Mutating a minibinder against the isomerase MaiA

The starting design was a 65-residue minibinder, modelled with two helices lying against the putative maleylacetoacetate isomerase MaiA from Pseudomonadota. Nothing was measured in a lab: every structure and every effect on binding described here is a computer prediction.

Target sequence: MPIILYSYFRSSAAYRVRIALNLKNIGYEIRPVHLLKNGGEQFKADYLALNPQGRVPVLVVENTVLSQSSAIIEYLEEVYPTPPLLPANAIERAYVRSLAQIIACDIHPLNNLRVLNYLNDLVQTDFQLSWYSHWIHEGFSAIEQLLLKNNSWGRFCHGDAPGMADAFLIPQVYNAFRFGCEMNNFPLISAIYENCMQEAAFSNAAPDNQPDAET

Starting binder: FIEALRAVIEIIRARLEKAERRHEKSKSKGDREESKKEIEKAKRRLGYLEALLARAIKKEEEAKS

Computed backbone of the complex, before any changes:
């Protein structure tokens, strides 16, 4: 039975799961969910029956429906442990997860399309870039300092093999570039981003290379 | 960007020099192995960062031309 990923090409959270699936060499079928067309396909009854949160990504494995990119990636790590996305040592695992959680908990939820749209409805002036850049810069400053201080980075966030922190970081950096954020103060993040985008697992998963990409 | 990248490169160069001093002065096999690993790591990191710096400088020079 195929593994099915419900995905919107521009979704950073869906991009995380595409990277993880690619890094583990897992075959999957993309089922597009357009978050903007027809009032948002994520709000249609068929999709809400699948995921009551009305969000992407959703991974379907056999007859099991999984939501939340962090939970999906942890599931993939448990069931398909090779190649690993996490180091073996418990303290190093916690560190790698902490980098991912800065993205997932402290940046992405504040810069999500839902929040940006709600702010537009509340505020008559265009604050989107200023709001978006603030949270990117605050979170990326912390990540940059942690990378420099921890001294475990290499080609990637943790050593010379790509892992979970990279799977969360690269989609956020991709989106920050698309949104027009200044990235001048994040040389380590920028170096890791360039290295990751040279890897097929990351570039093939990029929004512009998805079946639902718009020209 | 170039200024921020140069600052990081200087930090990594300082770490490399410190590791090289420890290796030169180390007497135990354990200390020598550890400092050697630190040296190799710092050199790989400098390689990545210096390549990035070279590309950034080239882009800036092309924009001026």
């Amino acid at each position: 039975m195929p593994i099915i990923l419900y995905s919107y090409f521009r979704s950073s959270a869906a991009y995380r799961v595409r990277i993880a699936l690619n890094l583990k060499n897992i075959g999957y079928e993309i089922r597009p969910v357009h978050l903007l067309k027809n009032g948002g396909e994520q709000f249609k009854a068929d999709y809400l029956a699948l995921n009551p949160q009305g969000r992407v990504p959703v991974l379907v494995v056999e007859n099991t429906v999984l939501s939340q990119s962090s939970a999906i990636i942890e599931y993939l790590e448990e069931v398909y442990p090779t190649p690993p996305l996490l180091p073996a040592n418990a303290i190093e695992r916690a560190y790698v997860r902490s980098l991912a959680q800065i993205i997932a908990c402290d940046i992405h939820p504040l810069n999500n399309l839902r929040v940006l749209n709600y702010l537009n409805d509340l505020v008559q002036t265009d604050f989107q870039l200023s709001w978006y850049s603030h949270w990117i810069h605050e979170g990326f400053s912390a990540i940059e300092q942690l990378l420099l201080k921890n001294n475990s980075w290499g080609r990637f966030c943790h050593g010379d093999a790509p892992g979970m922190a990279d799977a969360f970081l690269i989609p956020q950096v991709y989106n920050a570039f698309r949104f027009g954020c200044e990235m001048n103060n994040f040389p380590l993040i920028s170096a890791i981003y360039e290295n990751c985008m040279q890897e097929a697992a990351f570039s093939n998963a990029a929004p512009d290379n998805q079946p639902d990409a718009e020209t | 960007f170039i200024e921020a990248l140069r600052a990081v490169i200087e930090i990594i160069r300082a770490r490399l020099e410190k590791a090289e001093r420890r290796h030169e002065k180390s007497k135990s096999k354990g200390d020598r192995e550890e400092s050697k690993k630190e040296i190799e790591k710092a050199k790989r990191r400098l390689g990545y960062l210096e390549a990035l710096l070279a590309r950034a400088i080239k882009k800036e020079e092309e924009a001026k031309s």

The binder's F1, in a loop at the start of the chain, rested on the target's N184, P187 and S190. Its first helix laid nonpolar side chains along the target's P187, L188, L148 and W153. Its second helix covered the target loop from N151 to R155 and reached L188 and A191. Binder arginines R44 and R55 formed salt bridges with the target's D160 and E194.

Round 1 tried L5F, and predicted binding was much weaker. The binder's L5, in the first helix, had packed against the target's P187. With phenylalanine there, the binder could no longer be placed reliably, perhaps because the ring was too bulky to sit beside the proline.

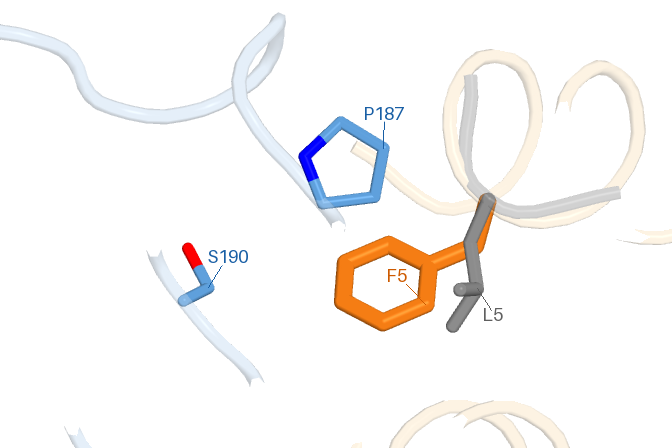
L5F near the target's P187 and S190, with the old side chain in gray, the new one in orange and target residues in blue. Here and below, any dashes link polar atoms that lie close in one sampled model; the discussion ignores those that don't recur across predictions.

Round 2 tried R45Q, and computed binding went up. In the binder's second helix, R45 had hydrogen-bonded to the target's N151 and to the backbone of N151 and W153, packing against both residues. Glutamine kept the bonds to the N151 side chain and W153 backbone, and still lay against W153. A shorter, neutral amide may suit this loop better, although the contacts alone did not explain the gain. This became the best design so far.

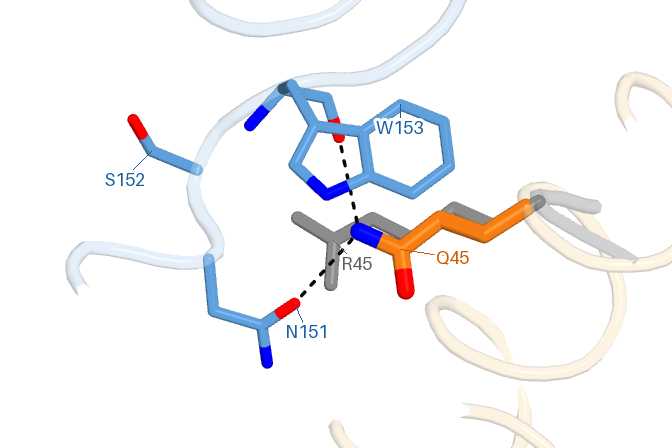
R45Q beside the target's N151, S152 and W153.

Round 3 brought R15F, which was predicted to diminish binding. From the first helix, the binder's R15 had hydrogen-bonded to the target's N151 and L148 backbone. Phenylalanine still touched N151 but could form neither bond, the likely reason for the loss. R15 stayed.

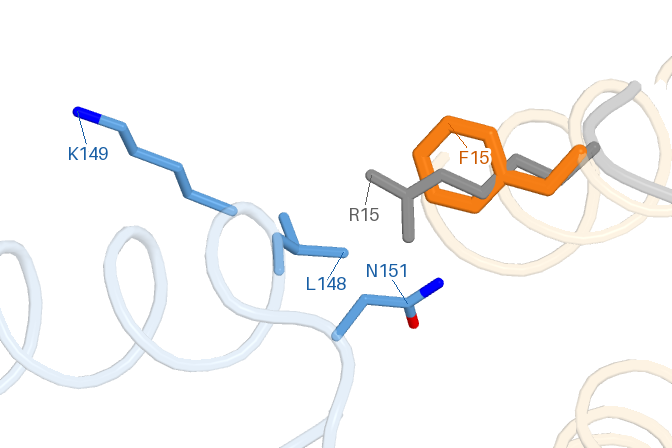
R15F with the target's L148, K149 and N151.

In round 4, Y48H left predicted binding about the same. The binder's Y48, in the second helix, lay on the target's G154 and R155 and by now also hydrogen-bonded to D160. Histidine kept the packing without that bond, suggesting that a flat ring against the loop was enough. The mutation was not kept.

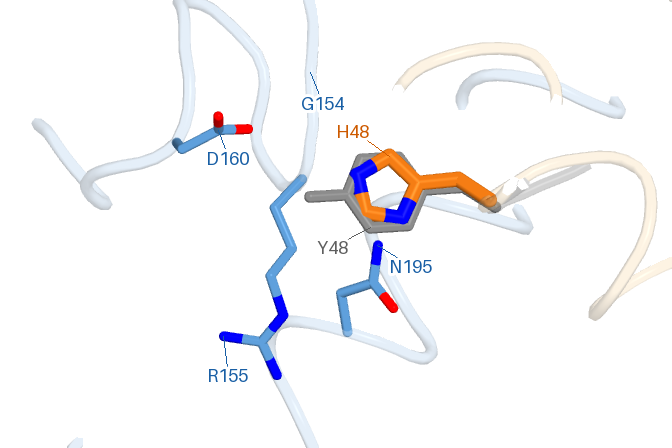
Y48H among the target's G154, R155, D160 and N195.

Round 5 combined R44N and Q45F, for a large predicted loss. Asparagine lacked the charge for the binder's salt bridge to the target's D160, and phenylalanine lacked glutamine's means of bonding to N151 and W153. The modelled complex became too uncertain to read new contacts from. Either mutation could have been responsible, and both were dropped.

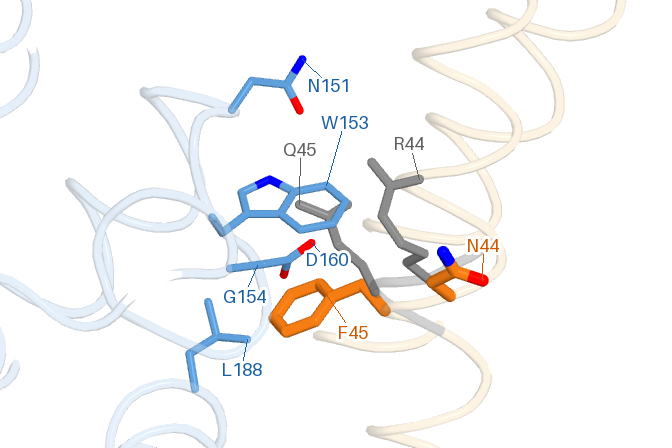
R44N and Q45F near the target's N151, W153, G154, D160 and L188.

Round 6 tested Y48F, and computed binding barely moved. Removing the hydroxyl removed the bond to the target's D160, while the ring remained on G154 and R155. As with histidine, that bond appeared dispensable. Tyrosine was retained.

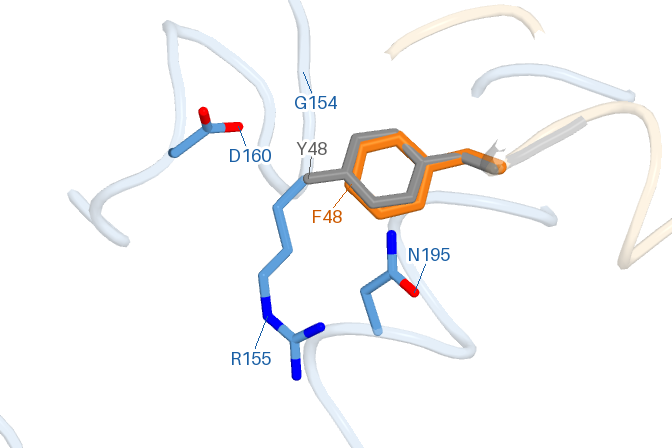
Y48F with the target's G154, R155, D160 and N195.

Round 7 paired R15Q with Q45N, and the predicted effect was strongly negative. The binder's Q15 only grazed the target's L148 and N151, losing both of arginine's hydrogen bonds. N45 held on to W153 but lost its bond to N151. The binder's K41 picked up contacts with the target's S152 and W153 backbone, which evidently did not compensate. Both new side chains may have been too short to reach their partners, though their effects could not be separated. Neither was kept.

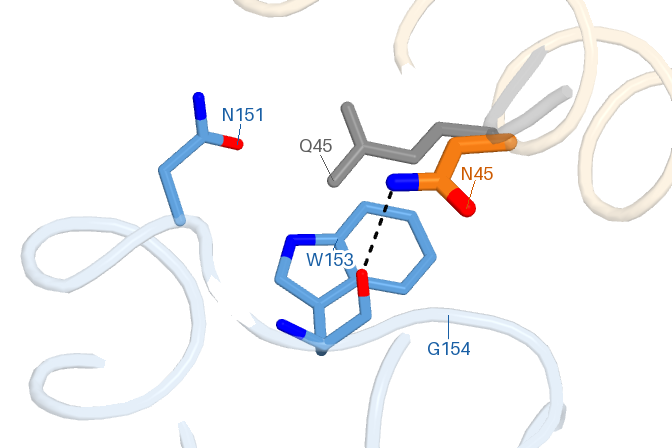
Q45N beside the target's N151, W153 and G154.

With I12L in round 8, predicted binding was essentially unchanged. This residue in the binder's first helix packed on the target's W153 as either isoleucine or leucine, so the branching of the side chain seemed to matter little. I12 remained.

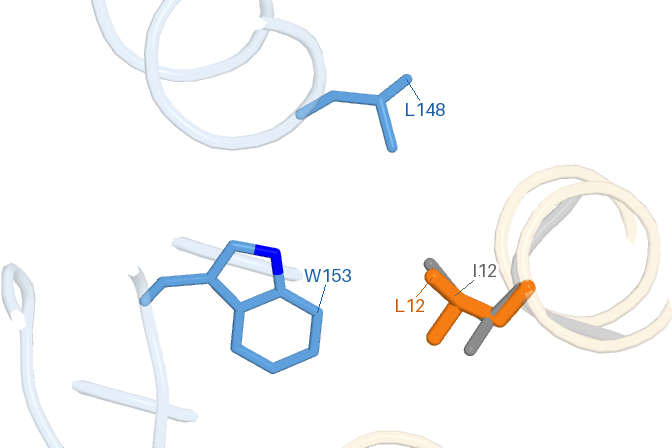
I12L next to the target's L148 and W153.

Round 9 introduced L5A and L52I, which together were predicted to boost binding. The binder's A5 made only faint contact with the target's P187. In the second helix, L52 had touched just the target's A191, whereas isoleucine also reached S190 and E194. Elsewhere, the binder's Y48 gained the target's N195, and I12 left W153. Less bulk at position 5, broader packing at 52, or both may have helped the binder settle on this target helix. The pair joined R45Q in the best design so far.

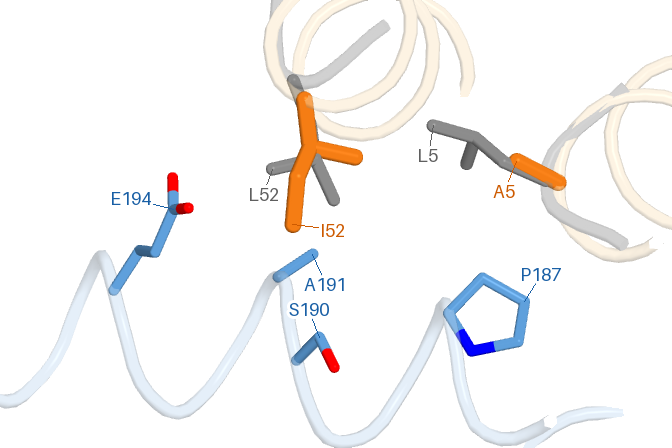
L5A and L52I along the target's P187, S190, A191 and E194.

Round 10 applied Y48F to this new background, and the predicted effect was neutral. Both rings packed on the target's G154, R155 and N195, so the hydroxyl again seemed to add little. Y48 was left in place.

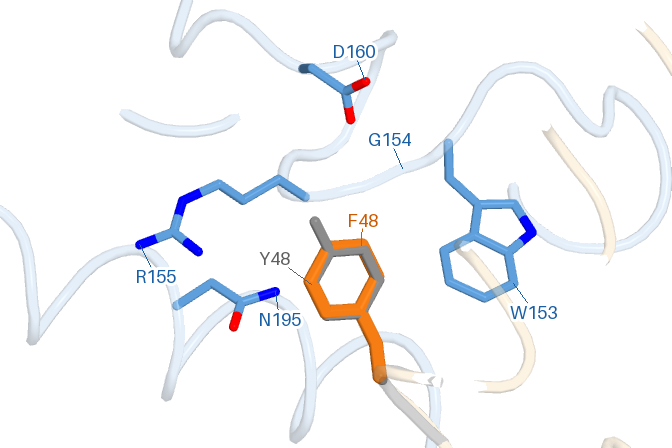
Y48F near the target's W153, G154, R155, D160 and N195.

In round 11, F1Y and Y48F were made together, and computed binding fell sharply. The binder's Y1 touched the target's N184, P187 and S190 just as phenylalanine had, while F48 lost N195 and I52 lost S190. Since Y48F alone had been neutral on this background, suspicion fell on the added hydroxyl at position 1, or on the combination. These small contact changes did not account for so large a drop. Both mutations were discarded.

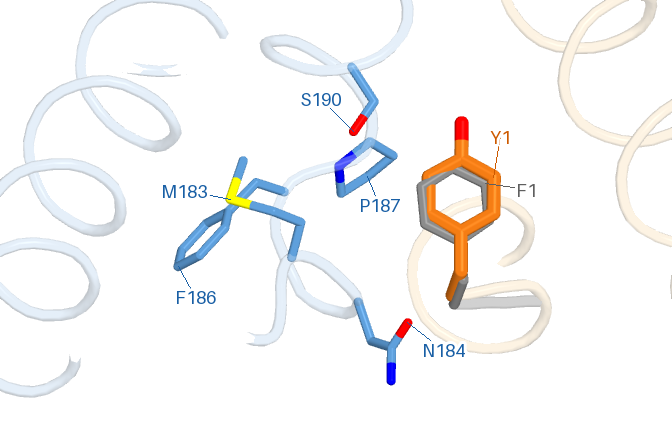
F1Y with the target's M183, N184, F186, P187 and S190.

Round 12 tried A5Y, and predicted binding was far weaker. Tyrosine packed on the target's P187 and hydrogen-bonded to its backbone, and two earlier binder contacts returned, I12 with W153 and Y48 with D160. However, the binder's F1 lost P187 and S190, and Y48 lost N195. As with L5F, an aromatic ring seemed too large here, and it may have displaced F1. Alanine stayed.

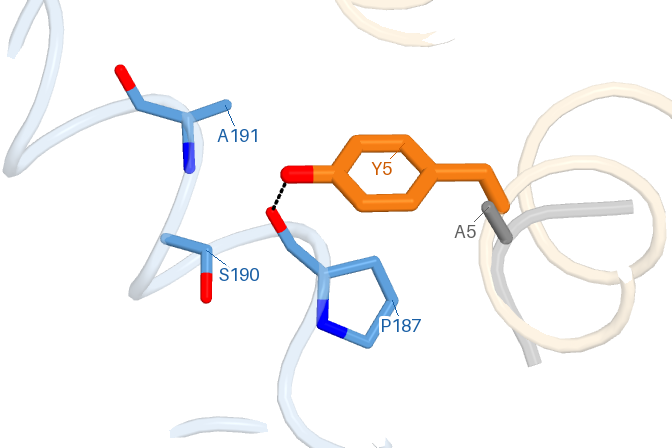
A5Y beside the target's P187, S190 and A191.

In round 13, F1W produced a large predicted loss. Tryptophan kept the packing on the target's N184, P187 and S190 and added a hydrogen bond to S190. The binder's I12 and Y48 regained W153 and D160, but Y48 lost N195 and I52 lost S190. Those last two losses had also accompanied F1Y, hinting that a larger ring shifted the binder along the target helix. The mutation was dropped.

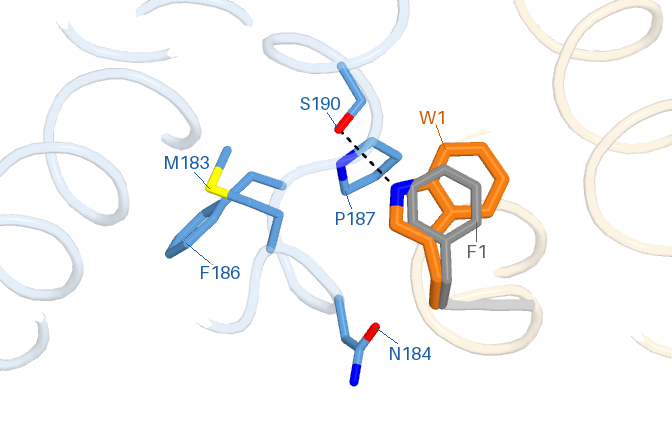
F1W among the target's M183, N184, F186, P187 and S190.

Round 14 combined Q45M and L49I, and computed binding went down steeply. The binder's M45 still lay on the target's W153 but made neither of glutamine's hydrogen bonds. One helical turn along, I49 kept the target's P187 and L188 but lost W153, which the binder's I12 touched again. The lost bonds, the altered packing or both could explain the result, and neither mutation was carried forward.

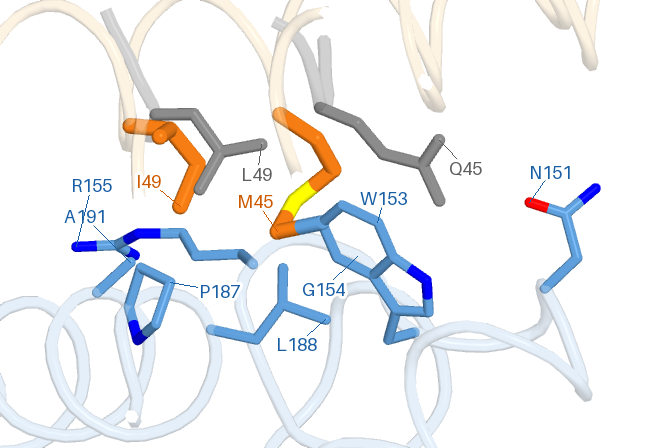
Q45M and L49I with the target's N151, W153, G154, R155, P187, L188 and A191.

Round 15 tried F1M, and predicted binding was stronger. Methionine gave up the contact with the target's S190, kept N184 and P187, and formed a backbone-to-backbone hydrogen bond with N184. Its slim, flexible side chain may have let the binder's main chain approach more closely than the rings had allowed. The mutation was kept.

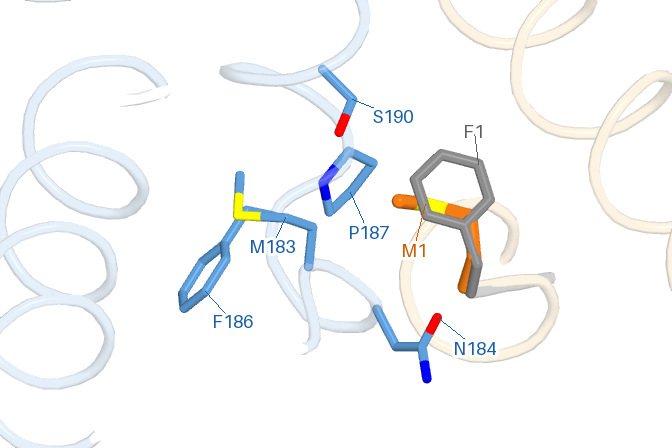
F1M near the target's M183, N184, F186, P187 and S190.

The best design overall carried F1M, L5A, R45Q and L52I. Its interface was modelled with confidence, and its predicted binding was much stronger than that of the starting design.

Final binder: MIEAARAVIEIIRARLEKAERRHEKSKSKGDREESKKEIEKAKRQLGYLEAILARAIKKEEEAKS

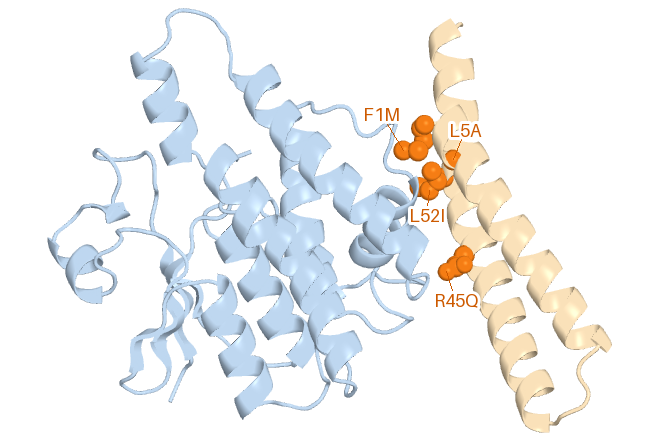
The whole final complex, with the target in pale blue, the binder in pale orange and the side chains that differ from the start as orange spheres.

Against this target, the predictions favored slim side chains around the target's N184 and P187: methionine at binder position 1 and, in combination with I52, alanine at 5. They disfavored aromatic residues at 5 and larger rings at 1, even when these added a hydrogen bond. At the target's N151 loop they favored polar side chains with enough reach, R15 and Q45, and every design that replaced either with a nonpolar or shorter residue lost predicted binding.

Nonpolar packing from the binder's V8, I11, L49 and I52 covered the target's L148, W153, P187, L188 and A191. Position 48 accepted each ring tried against the target's G154 and R155, and position 12 took isoleucine or leucine. The salt bridges from the binder's R44 and R55 to the target's D160 and E194 remained in the final model, although neither was tested on its own.